# Designing a minibinder for a REP-associated tyrosine transposase

The binder covers a patch of strands, an adjoining helix and nearby loops on a REP-associated tyrosine transposase from Gammaproteobacteria. This surface mixes aromatic rings and histidines with charged side chains.

Target: MSRYRRAHVPGATYFFTVNLLNRRSDLLVRHVDLLRETVRATRSRHPFHIDAWVVLPDHMHCVWTLPDGNADFALRWKVIKFAFARRLPKTEILTATQRSRGERGIWQRRYWEHLIQDELDYRHHVDYVHRKYAIHEHHLLTAGCFV

Starting binder: DAIEEFRDRMANQLQDILDNPDNPPDEEDIAFKMKSNLRRLASMSPEERKEVIKALRSEFTPEERRKLREKIGKLDLDGLSEEEREILRALFEN

Computed backbone of the complex, before any changes:
């Protein structure tokens, strides 16, 4: 392990799973460049460190480390989800209900959120994200994520 | 309160398991998350753990707990500690 883990405050590192509403969709992979731009813009205004992030066709897993003094991950997800959904081509929005609901028309409302407990727990979750990338040949977002 | 947030998140996951068909497409993710939940419960004090288990059990009827036991029994949950196995048993025992 490296100095990277020493920079993290225990209790401020989270694992998330966020799903599309349509679980048969490959929307996230088809628009991964938009997602990358959205995440980049969100981090500029609401900083957080990306420890690991994999994008699958219909959901994504990630580990974030939040800054001291501003650990509002719900706000960060709201901004990401809204910005991504708002910029999708109209051909991706299938019903008037989806258009009127904004992010709720694209995303499942609830997401999985897990507070990382210790070094072993951190390793388990980061390894899971990396294993999903290796198995499914999907996109990985990292701290330097948009190289 | 972090414990209350965890309890709510786990209850939502258990409800999602009840609502899913048999052999759901994300079975590996469900198994991974269940193991993570059990490790979290095992890390709590005995008093906190007992209260959370009691609260989680009360979110579901005995019939729902039986159905959860059947669905979770199909998951690949290898590698659990003895304490984690005991917690799993306590959660879904009738």
């Amino acid at each position: 392990m490296s100095r990277y883990r020493r920079a993290h405050v225990p209790g401020a590192t989270y694992f998330f799973t966020v799903n599309l509403l349509n679980r048969r969709s490959d929307l996230l992979v088809r628009h991964v460049d938009l997602l990358r731009e959205t995440v980049r813009a969100t981090r500029s205004r609401h900083p957080f460190h990306i420890d690991a992030w994999v994008v699958l066709p219909d959901h994504m897993h990630c580990v974030w480390t939040l800054p001291d003094g501003n650990a509002d991950f719900a706000l960060r997800w709201k901004v990401i989800k809204f910005a991504f959904a708002r910029r999708l081509p109209k051909t991706e929005i299938l019903t008037a209900t989806q258009r009127s609901r904004g992010e709720r028309g694209i995303w499942q409302r609830r997401y999985w959120e897990h507070l990382i407990q210790d070094e072993l727990d951190y390793r388990h979750h980061v390894d899971y994200v990396h294993r999903k990338y290796a198995i499914h040949e999907h996109h990985l977002l990292t701290a330097g994520c948009f190289v | 309160d972090a414990i209350e947030e965890f309890r709510d998140r786990m209850a939502n996951q258990l409800q999602d398991i009840l609502d899913n068909p048999d052999n759901p497409p994300d079975e590996e993710d469900i198994a991974f998350k269940m193991k993570s939940n059990l490790r979290r419960l095992a890390s709590m004090s005995p008093e906190e753990r007992k209260e959370v288990i009691k609260a989680l059990r009360s979110e579901f009827t005995p019939e729902e707990r039986r159905k959860l036991r059947e669905k979770i029994g199909k998951l690949d949950l290898d590698g659990l500690s003895e304490e984690e196995r005991e917690i799993l048993r306590a959660l879904f025992e009738n």

All structures and binding effects here are a model's predictions, presumably reasonable but not measured. Each step changes the binder and is compared with the best design so far.

## I30M

I30, in binder helix 2, has no lasting target contact. What does methionine do there?

Prediction: Computed binding is about the same, and I30 stays. M30 finds no partner either, though the binder shifts and its D16 pairs with target R110.

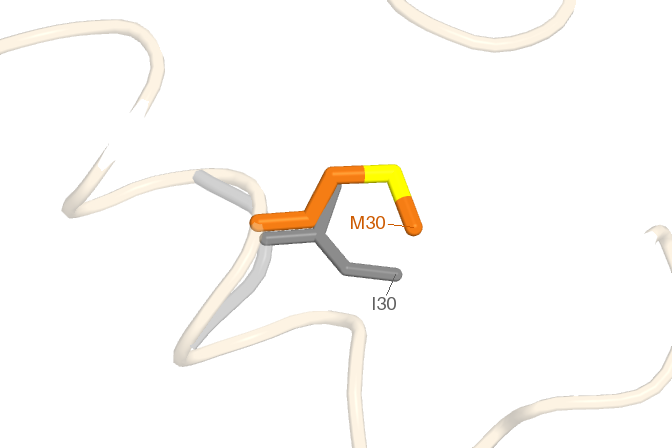
I30M, with no target residue near enough to draw; close-ups show old side chains gray, new ones orange and target residues blue. Here and below, any dashes link polar atoms that lie close in one sampled model; the text counts only contacts that most of the models share.

## R39S

R39, in helix 2, rests against target H124. What if it becomes serine?

Prediction: The variant is predicted to bind worse and is dropped. Serine loses the contact, probably because it is too short.

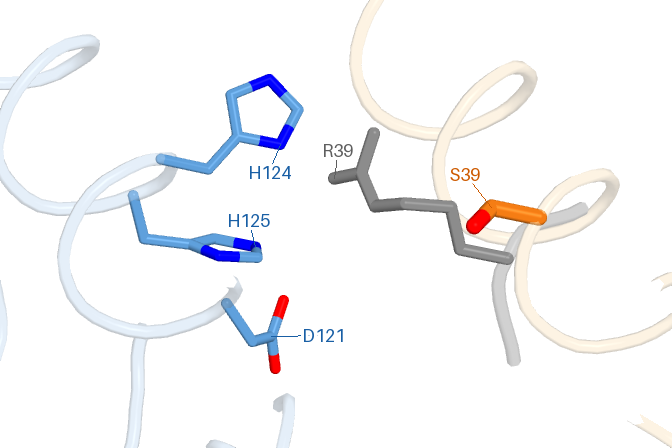
R39S with target D121, H124 and H125.

## F32M

F32, in helix 2, nestles among target F15, H124, H125 and Y128. How does methionine compare?

Prediction: The change is computed to be very unfavorable, leaving no reliable placement for the binder. A flexible chain presumably cannot replace a flat ring in this aromatic cluster.

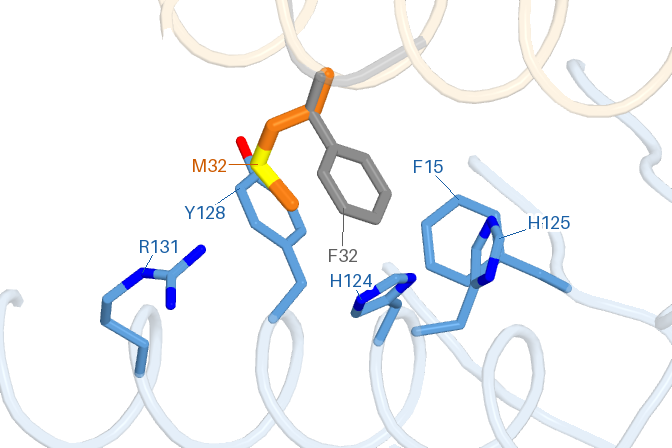
F32M, overlaid on the earlier pose, with target F15, H124, H125, Y128 and R131.

## E28K

E28, in helix 2, touches target Y128 and forms a salt bridge with target K132. What follows a charge reversal?

Prediction: Predicted binding is far worse, and the binder's position becomes uncertain. Lysine would likely repel K132.

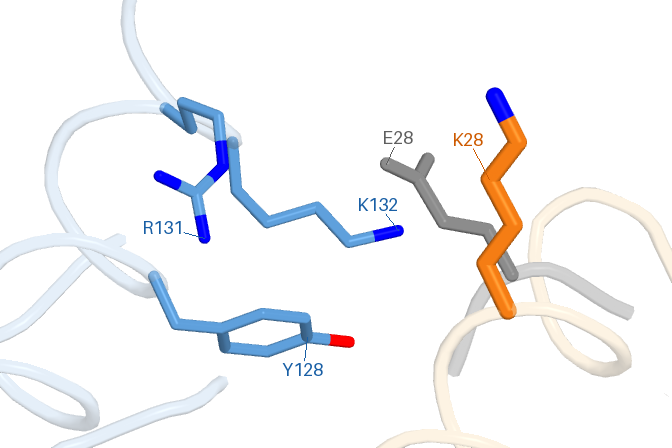
E28K with target Y128, R131 and K132.

## D26N and S36N

Binder loop residue D26 pairs with target R23, while S36 in helix 2 hydrogen-bonds to target H114 and H125. What do two asparagines do?

Prediction: Together they are computed to be strongly unfavorable, with no dependable pose. Lost charge at 26 or added bulk at 36 could be responsible.

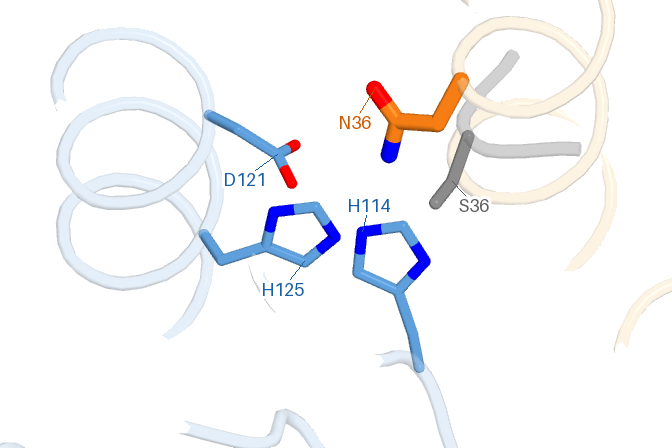
S36N with target H114, D121 and H125.

## A2R and R9Q

In helix 1, A2 has no steady partner and R9 forms a salt bridge with target E113. How do arginine and glutamine fare in their places?

Prediction: This design is predicted to bind better, and both changes carry forward. R2 reaches target L115, while Q9 meets target W112 and E113 and hydrogen-bonds to the E113 backbone. These gains may outweigh losing the salt bridge and the bond from binder S36 to target H125, but neither change can be credited alone.

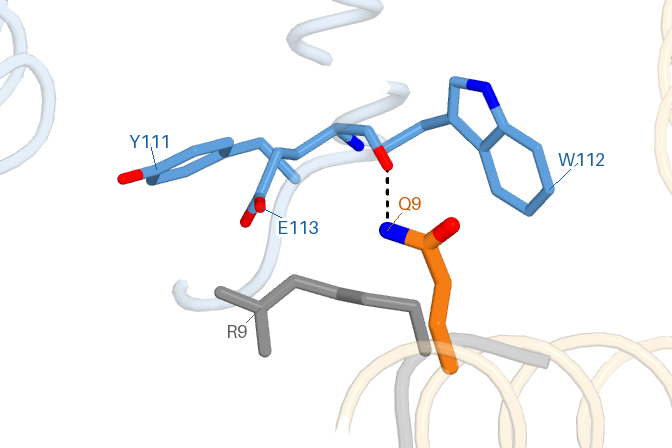
R9Q with target Y111, W112 and E113.

## F32Y

Binder F32 still sits among target F15, H124, H125 and Y128. What does an added hydroxyl do?

Prediction: Tyrosine is predicted to bind much worse, and no trustworthy pose emerges. The site may lack room or a partner for the hydroxyl.

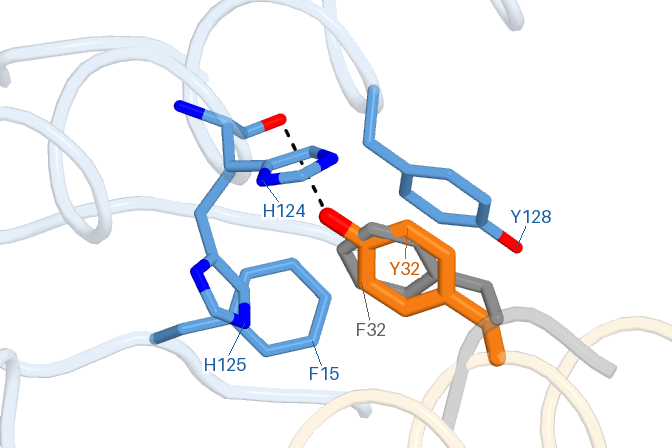
F32Y with target F15, H124, H125 and Y128.

## D26E and F32E

Binder D26 pairs with target R23, and binder F32 occupies the aromatic cluster. What if both become glutamate?

Prediction: The pair is computed to be highly unfavorable, and the binding mode is unresolved. Burying a charge at 32 is a plausible cause, though D26E may contribute.

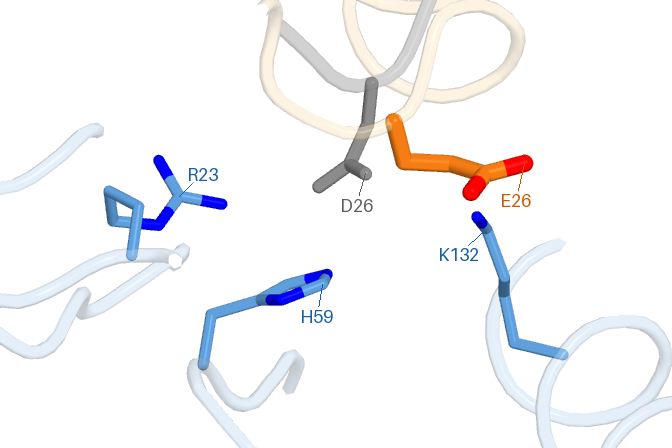
D26E, overlaid on the earlier pose, with target R23, H59 and K132.

## K33H

K33, in helix 2, hydrogen-bonds to target T17 and lies against target W112. How does histidine behave?

Prediction: It is predicted to bind far better, giving a new best design so far. H33 keeps both contacts and adds target F15, suggesting that a compact polar ring suits this spot. The binder also shifts: its E5 bonds to target Y14, its Q9 trades the target's E113 backbone for that of L115, and its Q13 takes up the E113 bond.

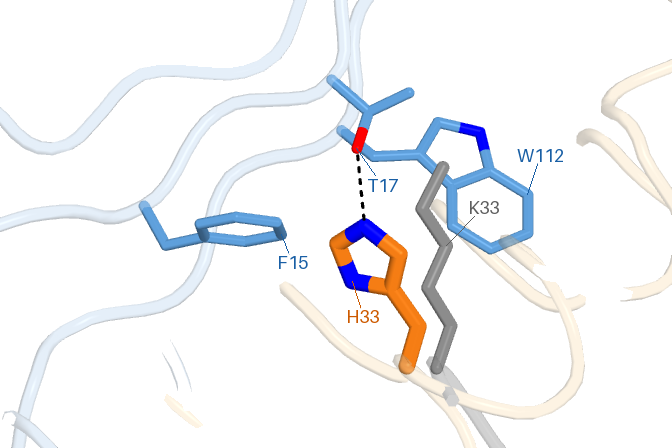
K33H with target F15, T17 and W112.

## Q13A and D22N

Q13, in helix 1, touches target W112 and bonds to the target's E113 backbone; binder loop residue D22 has no regular partner. What do alanine and asparagine bring?

Prediction: Computed binding is far worse. A13 still touches W112 but cannot make the hydrogen bond, and binder D16 and P25 lose W112. N22 stays unengaged, so Q13A is the likelier, though unproven, cause.

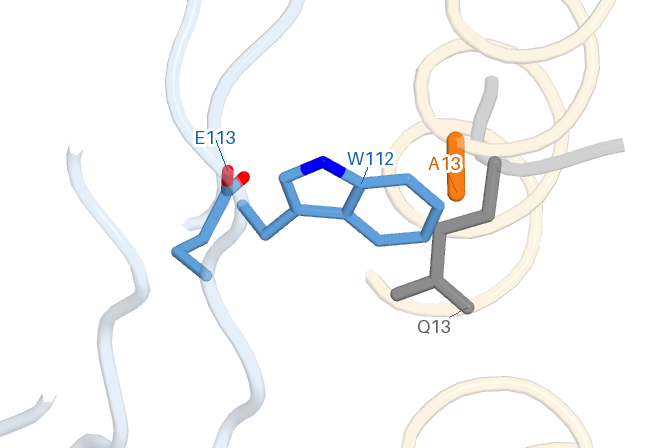
Q13A with target W112 and E113.

## D16N and E28P

D16, in helix 1, pairs with target R110 and hydrogen-bonds to target W112; binder E28 meets target Y128 and K132. What happens when both acids go?

Prediction: The variant is predicted to bind far worse. N16 still touches its neighbors but loses both polar links, and P28 only grazes Y128. Either loss could explain the result.

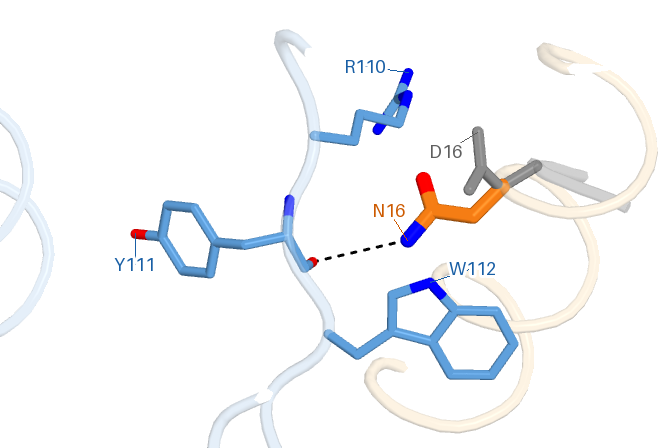
D16N with target R110, Y111 and W112.

## D26Y and F32L

Binder D26 pairs with target R23 but lies near the like-charged target D58; binder F32 contacts target F15, H125 and Y128. How do tyrosine and leucine fit?

Prediction: The combination is computed to be very unfavorable. Y26 reaches target T17, R23 and H59, but the salt bridge goes, L32 misses F15, and helix 1 loses contacts as the binder shifts. The two changes' shares are unknown.

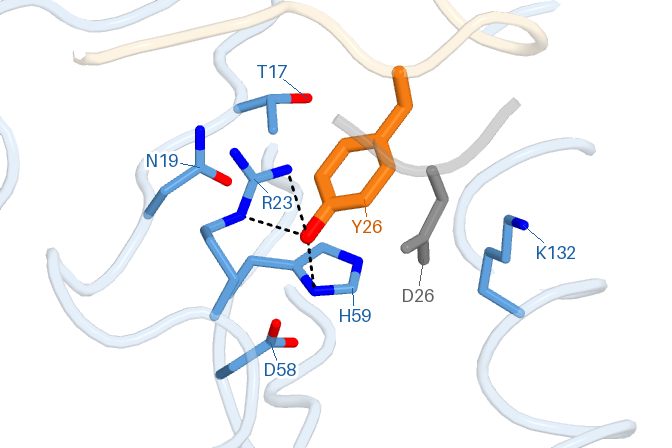
D26Y with target T17, N19, R23, D58, H59 and K132.

## R40V

R40, in helix 2, touches and hydrogen-bonds to target Q117. What does valine do?

Prediction: Binding is predicted to be worse, so R40 stays. V40 retains the contact without the hydrogen bond, though that loss may not be the whole explanation.

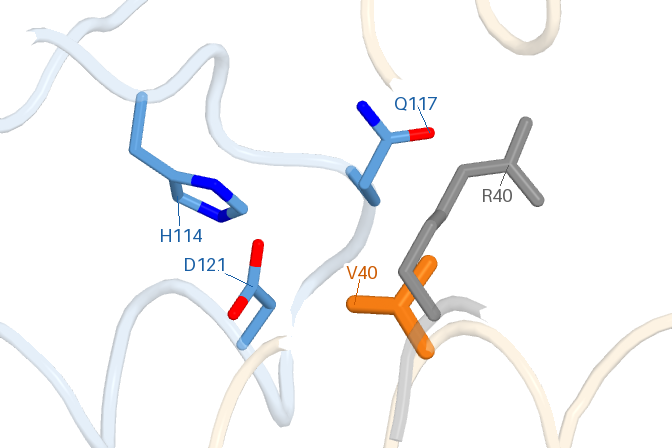
R40V with target H114, Q117 and D121.

## D19Q

D19, in helix 1, forms a salt bridge with target R110. What if it becomes neutral glutamine?

Prediction: The change is computed to be roughly neutral and is not kept. Q19 loses R110, perhaps cheaply because binder D16 also pairs with it.

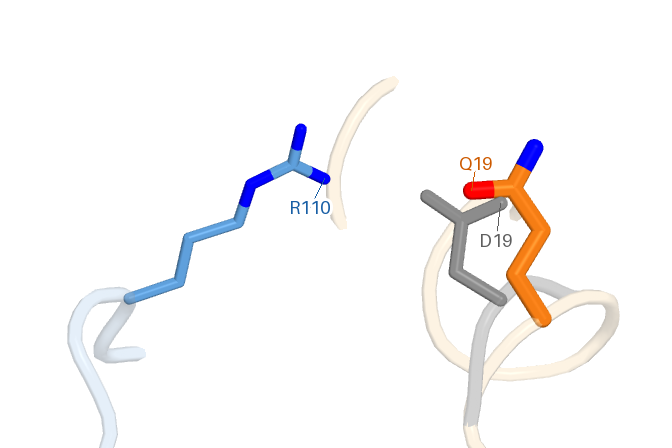
D19Q with target R110.

## Q15L

Q15, in helix 1, only brushes target R110. How does leucine fare?

Prediction: The design is predicted to bind much worse. L15 meets target R3, while binder R2, E5 and D16 lose contacts with target L115, Y14 and R110, respectively. Leucine may draw helix 1 into a poorer arrangement.

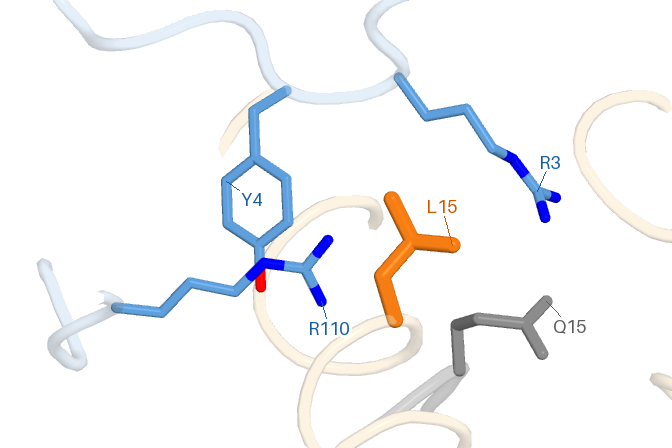
Q15L with target R3, Y4 and R110.

## R2A and R40P

Binder R2 leans on target L115, and binder R40 bonds to target Q117. What do alanine and proline do?

Prediction: Computed binding is essentially unchanged, and neither is kept. A2 loses L115 and P40 merely touches Q117. Binder N12 gains bonds to target R110 and the Y111 backbone, possibly compensating, but the contacts do not clearly explain why this differs from R40V.

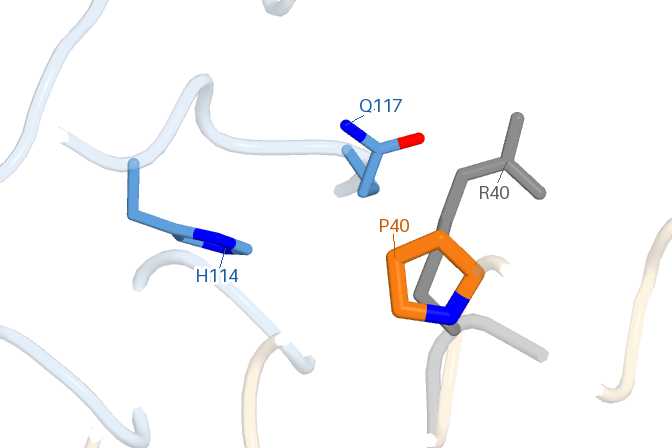
R40P with target H114 and Q117.

## What this target wants

The best design overall carries A2R, R9Q and K33H. It has a confidently modelled interface and is predicted to bind far better than the start.

Final binder: DRIEEFRDQMANQLQDILDNPDNPPDEEDIAFHMKSNLRRLASMSPEERKEVIKALRSEFTPEERRKLREKIGKLDLDGLSEEEREILRALFEN

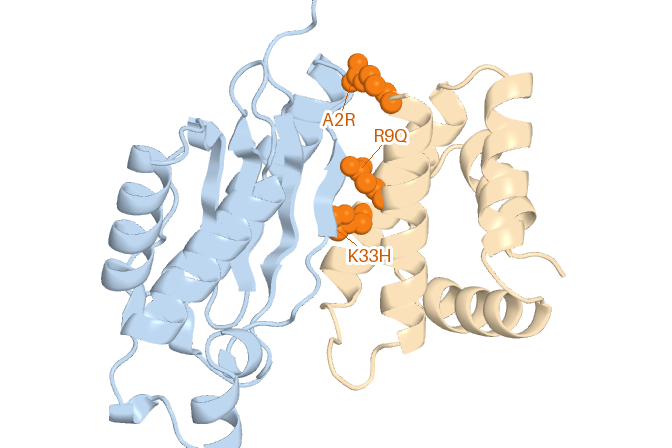
The final complex, with the target pale blue, the binder pale orange and side chains differing from the start as orange spheres.

In binder helix 2, the predictions favor phenylalanine at 32 in the aromatic cluster and histidine at 33 against target F15, T17 and W112. They favor an acid at 28 facing target K132, which binder D29 also engages, although D29 is never varied. Arginine is preferred to serine at 39 and to valine at 40.

In helix 1, the favored design has glutamines at 9 and 13 bonding to the target's strand backbone, and D16 beside target R110 and W112. Its loop keeps D26 opposite target R23. Evidence for these comes only from paired changes, while binder positions 19 and 30 each tolerate the one replacement tried.

The predictions argue against replacing binder F32, even with tyrosine, against a positive charge at 28, and against leucine at 15.